Side-chain changes in a nanobody designed against a bacterial DNA methyltransferase

The target is a bacterial methylated-DNA--[protein]-cysteine S-methyltransferase.

Target sequence: MKNLSFYEKVFSMVKKIPKGKVTSYGRVASLLGHPRAARAVGYALSSLKKENETQIPWQRVINSKGKISFKGDTFRANLQRKLLEKEGIVFNHDGQIDFKRFGWP

Starting nanobody, numbered sequentially rather than by an antibody scheme: QVKLEESGGGLVQAGGSLRLSCAASGRTDLIFFTGWFRQTPGKERELVAAILASSGSAHYADSVKGRFTISRDNAKSTVYLQMNSLKPEDTAVYYCAATVSPTGTDYWGPGTQVTVSS

Structure prediction before any mutation:
Amino acid sequence: MKNLSFYEKVFSMVKKIPKGKVTSYGRVASLLGHPRAARAVGYALSSLKKENETQIPWQRVINSKGKISFKGDTFRANLQRKLLEKEGIVFNHDGQIDFKRFGWP
Amino acid sequence: QVKLEESGGGLVQAGGSLRLSCAASGRTDLIFFTGWFRQTPGKERELVAAILASSGSAHYADSVKGRFTISRDNAKSTVYLQMNSLKPEDTAVYYCAATVSPTGTDYWGPGTQVTVSS
Repeated sequence: MKNLSFYEKVFSMVKKIPKGKVTSYGRVASLLGHPRAARAVGYALSSLKKENETQIPWQRVINSKGKISFKGDTFRANLQRKLLEKEGIVFNHDGQIDFKRFGWP
Repeated sequence: QVKLEESGGGLVQAGGSLRLSCAASGRTDLIFFTGWFRQTPGKERELVAAILASSGSAHYADSVKGRFTISRDNAKSTVYLQMNSLKPEDTAVYYCAATVSPTGTDYWGPGTQVTVSS
């Protein structure tokens, strides 16, 4: 049995998020036993290699306010919103996702 | 590390077609997504279409579904946007954009004007 790196643990946890559900960076960090490591979870997801882009549902991780973290018109933020909408996620007028309805776990 | 240049813009009558090209150079092996945005004066840029580098999966804004097709030619490091059934509302500057791994850095082309006359 091999010890997974922190990045590998993040990827494994994110893979468990079901289609049509979202979680926060802080929730992922807490589930991994590192409740203060939300920023490190973000770095792990931003470091995904292109061969893993379809295997790891990175789009399903948002900030604790229920918003996509990349503000404005960045390519990543716009694509993340589109991918989540295709999964049935609904954003309110402030760009927030209702965790009671769409949160995981 | 990545440079993008658009071509193929111009003036076209409503109902017509144009094909935009986005040639990428530099560290194109790092590209995660490539896509097209458009912008009219005084408004924020709008995602039009995106294609994932690994799978080739394509995604479209609702306003262009069924009319626009994004595709790629990996040998030429080029992404295309075929725009059919053009409407005056499609008039905008079209920007090619790419996001690279692992930094998540966005790279943008200078833009190409598309004008659809009625």

All structures and effects on binding described here are computed, and none has been measured.

Trial 1. The nanobody first receives A53L/S101T. Its Ala53, in CDR2, only grazes target Lys50, while Ser101, in CDR3, has marginal contact with target Ser47, Leu48 and Lys49. The modelled interface deteriorates sharply, leaving the starting design as the current lead. The variant has no reliable placement on the target. Either larger side chain may disturb its loop, but their effects cannot be separated.

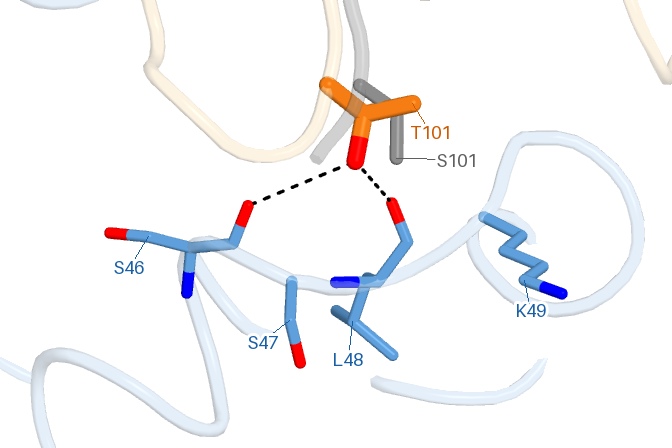
S101T beside target Ser46, Ser47, Leu48 and Lys49, with the old side chain gray, the new one orange and target residues blue. These views use one predicted model apiece and draw its polar contacts as dashes; only those that persist from model to model count as bonds in the text.

Trial 2. G35N adds a side chain in CDR1, where Gly35 makes slight contact with target Phe75. The change is predicted to diminish binding greatly and is discarded. No trustworthy bound arrangement emerges, perhaps because the space left by glycine is needed to accommodate the target's aromatic ring.

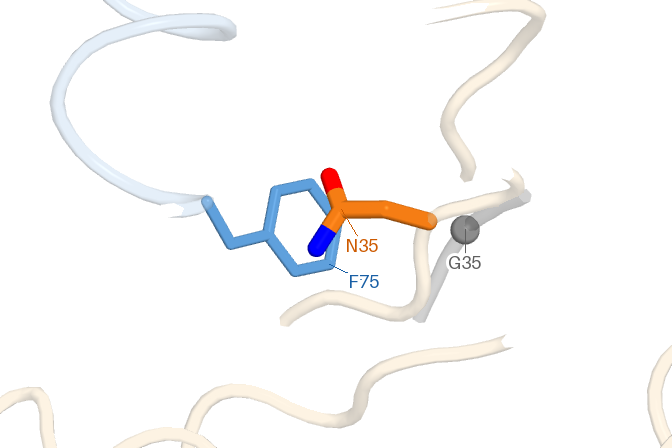
G35N near target Phe75, with the variant laid onto the earlier design's pose.

Trial 3. T34W places a large aromatic group at the neighbouring CDR1 position, where Thr34 scarcely meets target Phe75. The modelled interface deteriorates severely, and threonine stays. The complex is too uncertain for new contacts to be read. A rigid, bulky indole may be hard to fit here without displacing nearby binder residues.

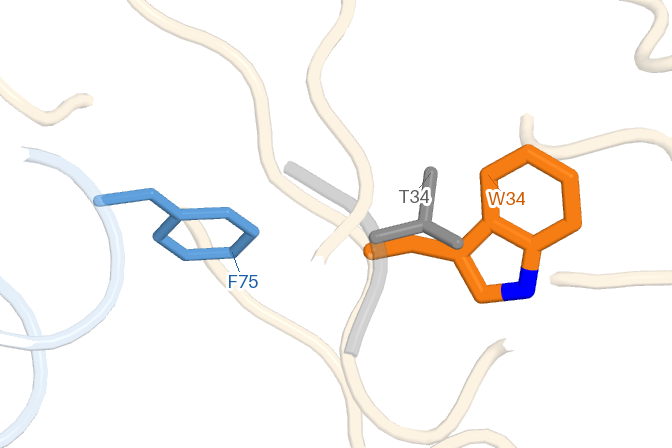
T34W shown with target Phe75.

Trial 4. D106N removes a negative charge from CDR3, where Asp106 rests against target Phe75 and hydrogen-bonds to its backbone. This is predicted to diminish binding and is not retained. Asn106 gives up those contacts and bonds to target Asp73, while binder Thr103 gains a hydrogen bond to the backbone of target Ser46. The new bonds apparently do not compensate, suggesting that a carboxylate is the better partner for the backbone at Phe75.

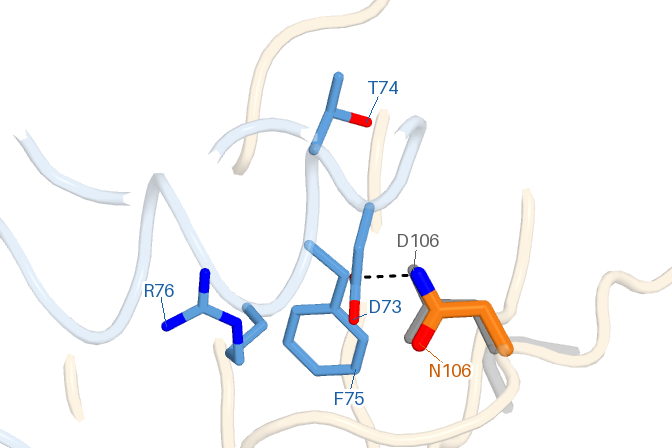
D106N among target Asp73, Thr74, Phe75 and Arg76.

Trial 5. F33Q substitutes a polar amide for the CDR1 ring that lies against target Trp58, Phe75 and Leu79. The modelled interface deteriorates, so the current lead stands. Gln33 retains only the Phe75 contact. Binder Phe32 also leaves target Leu48, and binder His59 no longer rests on target Lys86. Glutamine is probably a poor match for this hydrophobic patch, where an amide would shed water with little in return.

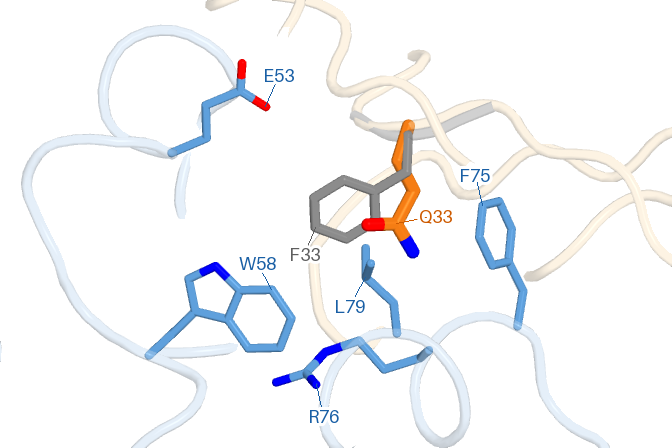
F33Q with target Glu53, Trp58, Phe75, Arg76 and Leu79.

Trial 6. A97I enlarges a CDR3 residue whose methyl group sits against target Phe75. The change is predicted to diminish binding drastically and is dropped. No dependable model of the complex results. Since alanine already reaches the ring, branched isoleucine plausibly takes up space that Phe75 needs.

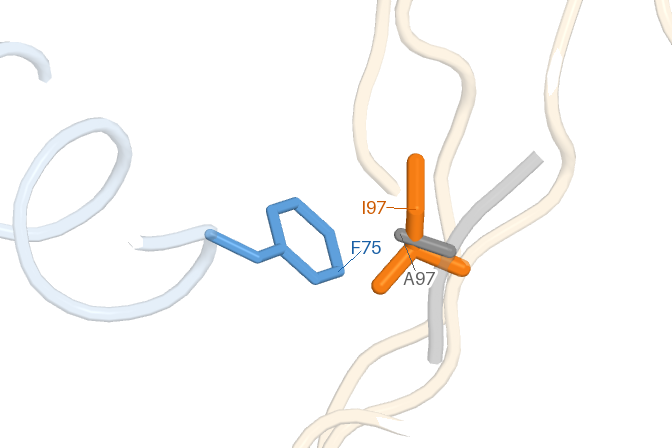
A97I next to target Phe75.

Trial 7. F33V/T99M alters CDR1 and CDR3 together. Binder Phe33 contacts target Trp58, Phe75 and Leu79, whereas Thr99 only brushes target Phe75 and Arg76. The modelled interface improves, and the pair enters the current lead. Val33 keeps Phe75 and Leu79, Met99 settles against Phe75 and Arg76, and binder Phe32 takes over the Trp58 contact, although binder His59 loses Leu79. A smaller hydrophobic residue and a longer, flexible one may enclose Phe75 more neatly, but neither change can be credited alone.

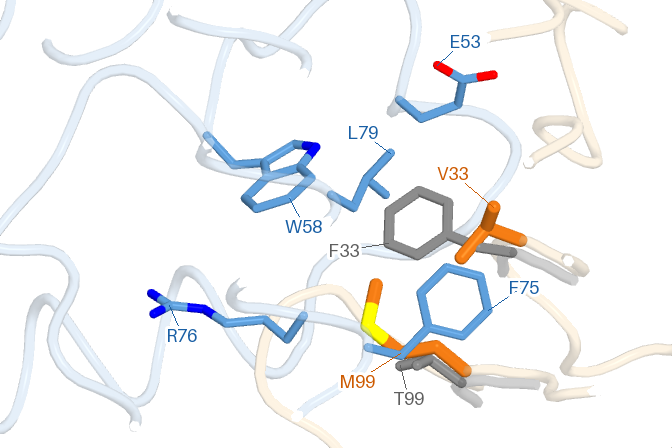
F33V/T99M with target Glu53, Trp58, Phe75, Arg76 and Leu79.

Trial 8. P102L replaces a CDR3 proline that, in the current lead, lies against target Leu48 and Trp58 and hydrogen-bonds through its backbone to target Arg76. Leucine is predicted to boost binding and is carried forward. It preserves these interactions and adds close contact with target Ser46 and Arg76, while binder Phe32 releases Trp58. The longer nonpolar side chain probably fills this part of the surface more completely.

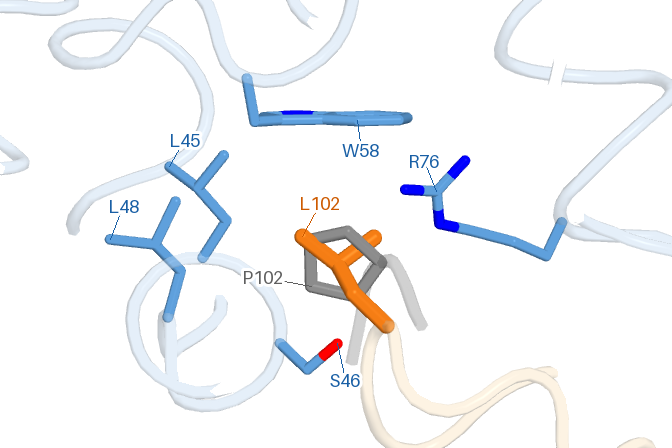
P102L amid target Leu45, Ser46, Leu48, Trp58 and Arg76.

Trial 9. F32H introduces a polar ring in CDR1, where Phe32 leans on target Lys49, Lys50 and Glu53. Predicted binding is essentially unchanged, and the current lead keeps phenylalanine. His32 holds the same neighbours and adds a hydrogen bond to Glu53. The backbone of binder Ile31 bonds to Lys50 and binder Leu102 reaches Glu53, but binder Leu52, Ser54 and Ser55 lose interactions with that glutamate. The gains and losses appear to cancel.

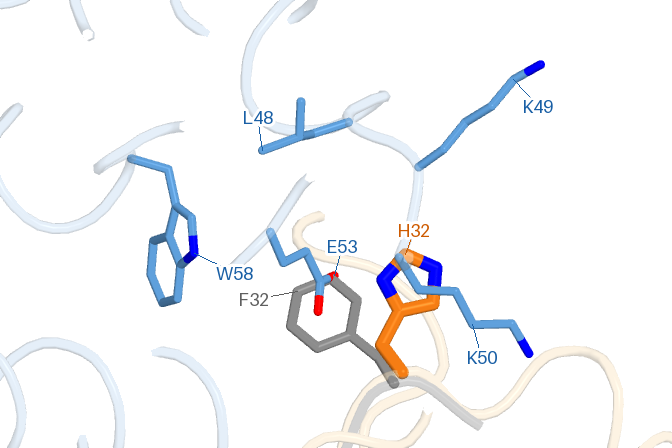
F32H with target Leu48, Lys49, Lys50, Glu53 and Trp58.

Trial 10. F32H/D106E combines the same histidine with a longer acid in CDR3. Beforehand, Phe32 contacts target Lys49, Lys50 and Glu53, and Asp106 touches target Phe75 and bonds to its backbone. The modelled interface improves, and both changes are kept. His32 again bonds to Glu53, though it leaves Lys49. Glu106 lies along target Thr74 and Phe75 and hydrogen-bonds to the backbones of Phe75 and Arg76. Neighbouring contacts shift much as in trial 9, and binder Thr103 now meets target Ser46. Because F32H alone is neutral, the gain likely comes from glutamate's longer reach, at least when His32 is present.

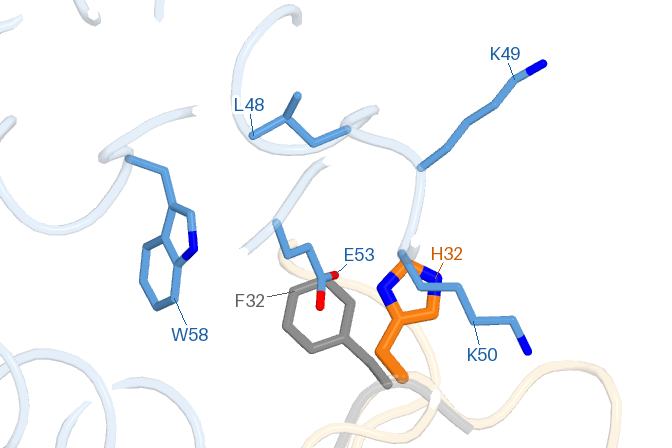
The F32H change of this pair, with target Leu48, Lys49, Lys50, Glu53 and Trp58.

Trial 11. L30H/G35I alters CDR1 residues that have only faint contacts, Leu30 with target Lys50 and Gly35 with target Phe75. Together the changes are predicted to diminish binding steeply, and neither is adopted. The variant cannot be positioned with confidence. Crowding at position 35 would agree with trial 2, although a contribution from His30 cannot be excluded.

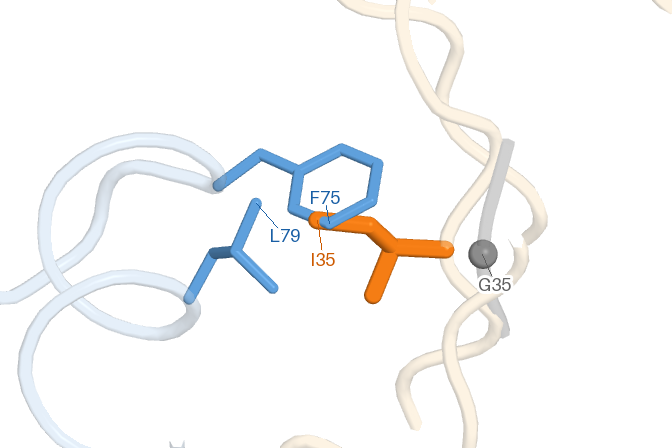
G35I near target Phe75 and Leu79, with the variant superimposed on the earlier design's pose.

Trial 12. S54N/A98Q introduces amides at Ser54 in CDR2, which rests on target Lys50, and Ala98 in CDR3, which hardly reaches target Phe75. The modelled interface deteriorates, and the pair is set aside. Asn54 keeps Lys50 and adds target Glu51, Gln98 remains peripheral, and binder Leu102 loses target Glu53. These small shifts do not clearly explain the result or implicate either change.

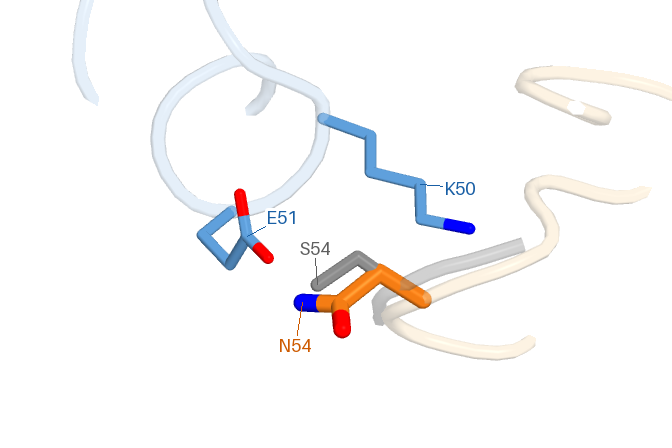
S54N beside target Lys50 and Glu51.

Trial 13. T34R puts a long, charged side chain in place of Thr34, still in only glancing contact with target Phe75. The modelled interface holds about level, and the current lead is retained. Arg34 is just as marginal to the interface. Size alone therefore seems not to explain trial 3: flexible arginine may find room where tryptophan cannot, though the surrounding design also differs.

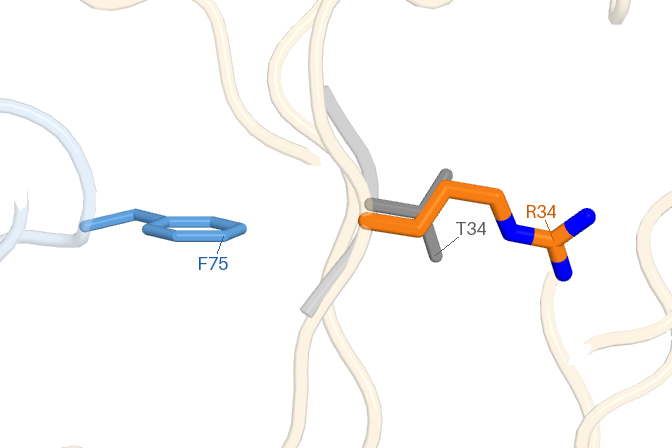
T34R shown with target Phe75.

Trial 14. L52F brings an aromatic ring to CDR2, where Leu52 now merely skims target Thr54. The change is predicted to boost binding and joins the current lead. Phe52 fits against target Glu53, Thr54, Trp58 and Leu79. Binder Ser55 also gains contact with Thr54, while binder Leu102 loses target Ser46. The broader ring probably spans a gap to the hydrophobic patch that leucine leaves open.

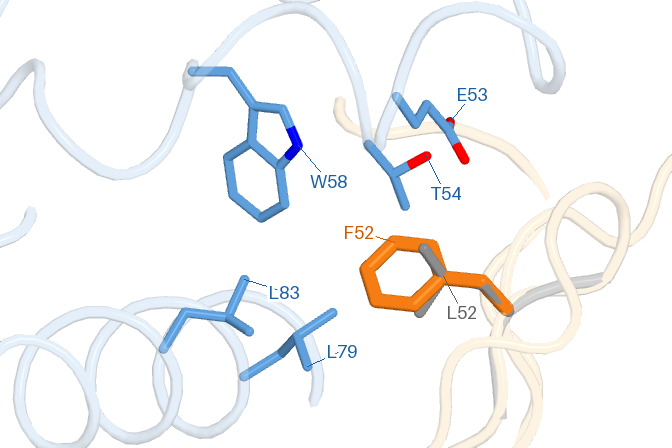
L52F among target Glu53, Thr54, Trp58, Leu79 and Leu83.

Trial 15. D29K/V33D reverses one CDR1 charge and introduces another. Asp29 hydrogen-bonds through its backbone to target Lys50, and Val33 sits against target Phe75 and Leu79. The modelled interface deteriorates greatly, so both are left as they were. Lys29 keeps the backbone bond, but Asp33 loses Leu79 and lies near the likewise negative target Glu53. Binder Phe52 trades target Trp58 for Leu83, and binder Ser54 and Ser55 lose contacts. Repulsion and a charge in a nonpolar site make V33D the likelier cause, although it is not tested alone.

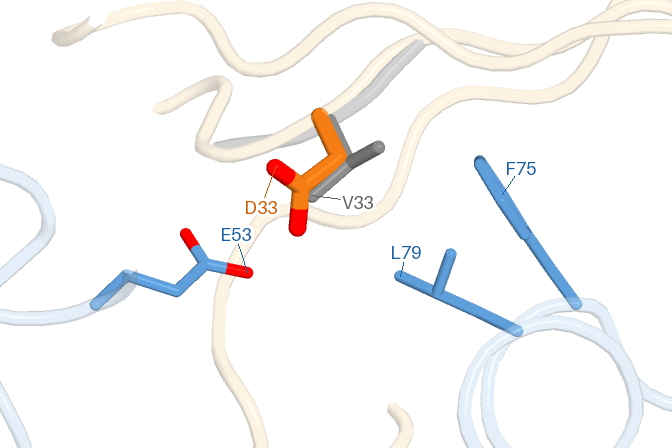
V33D with target Glu53, Phe75 and Leu79.

Trial 16. L30S makes a CDR1 residue small and polar where Leu30 lies at the fringe of target Lys50. Little or no effect on binding is predicted, and leucine remains. Ser30 engages Lys50 just as lightly, suggesting that this side chain contributes little. That also fits the view that position 35 drives the loss in trial 11.

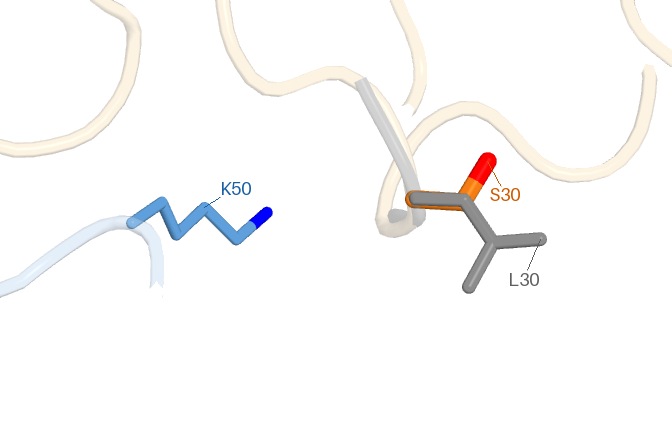
L30S near target Lys50.

Trial 17. I31E/M99V adds an acid to CDR1 and shortens a CDR3 side chain. The backbone of Ile31 bonds to target Lys50, while Met99 lies across target Phe75 and Arg76. The combination is predicted to diminish binding strongly and is rejected. Glu31 loses the bond and hardly engages Lys50 despite their opposite charges, and Val99 keeps Phe75 but falls short of Arg76. Either loss, or both, could account for the result.

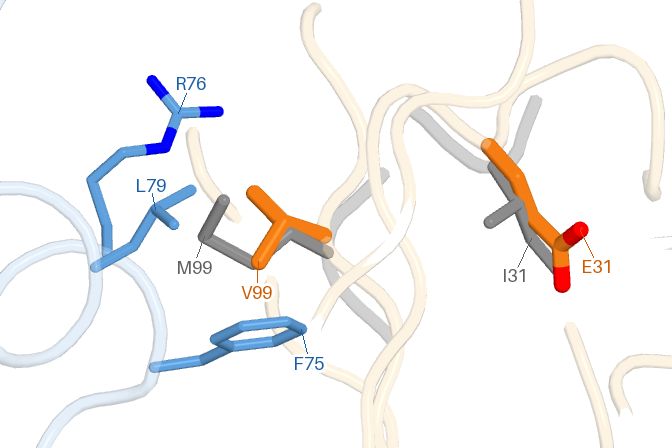
M99V/I31E, with target Phe75, Arg76 and Leu79 drawn.

The best design overall is that of trial 14, which carries F32H/F33V/L52F/T99M/P102L/D106E. Its modelled interface improves greatly on the start and is predicted with confidence.

Final sequence: QVKLEESGGGLVQAGGSLRLSCAASGRTDLIHVTGWFRQTPGKERELVAAIFASSGSAHYADSVKGRFTISRDNAKSTVYLQMNSLKPEDTAVYYCAAMVSLTGTEYWGPGTQVTVSS

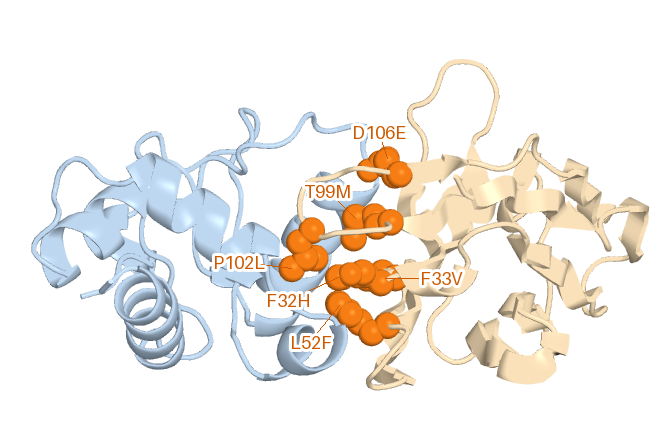
The whole final complex, with the target pale blue, the binder pale orange and side chains that differ from the start as orange spheres.

The predictions favor a binder that encloses target Phe75 without crowding it. Binder Val33, Phe37, Ala50, Ala97 and Met99 surround that ring. The preferred pattern is a hydrophobic residue at 33, glycine at 35, alanine at 97 and probably a long, flexible nonpolar chain at 99. An acid at binder position 106, preferably glutamate, suits the backbone of target Phe75 and Arg76. An aromatic ring at binder position 52 and leucine at 102 cover the adjoining hydrophobic surface of target Leu48, Trp58 and Leu79.

Around this core, the predictions favor polar contacts. The binder backbone at 29 and 31 bonds to target Lys50, and binder His32 bonds to target Glu53, although phenylalanine at 32 performs similarly in the direct comparison. Binder His59, Tyr60 and Asp62, which are never varied, engage target Lys82 and Lys86. The predictions argue against larger residues at binder positions 35 and 97, tryptophan at 34, polar or acidic residues at 33, and loss of the charge at 106. A53L/S101T, S54N/A98Q and I31E/M99V are disfavored as pairs, with the part played by each change unresolved.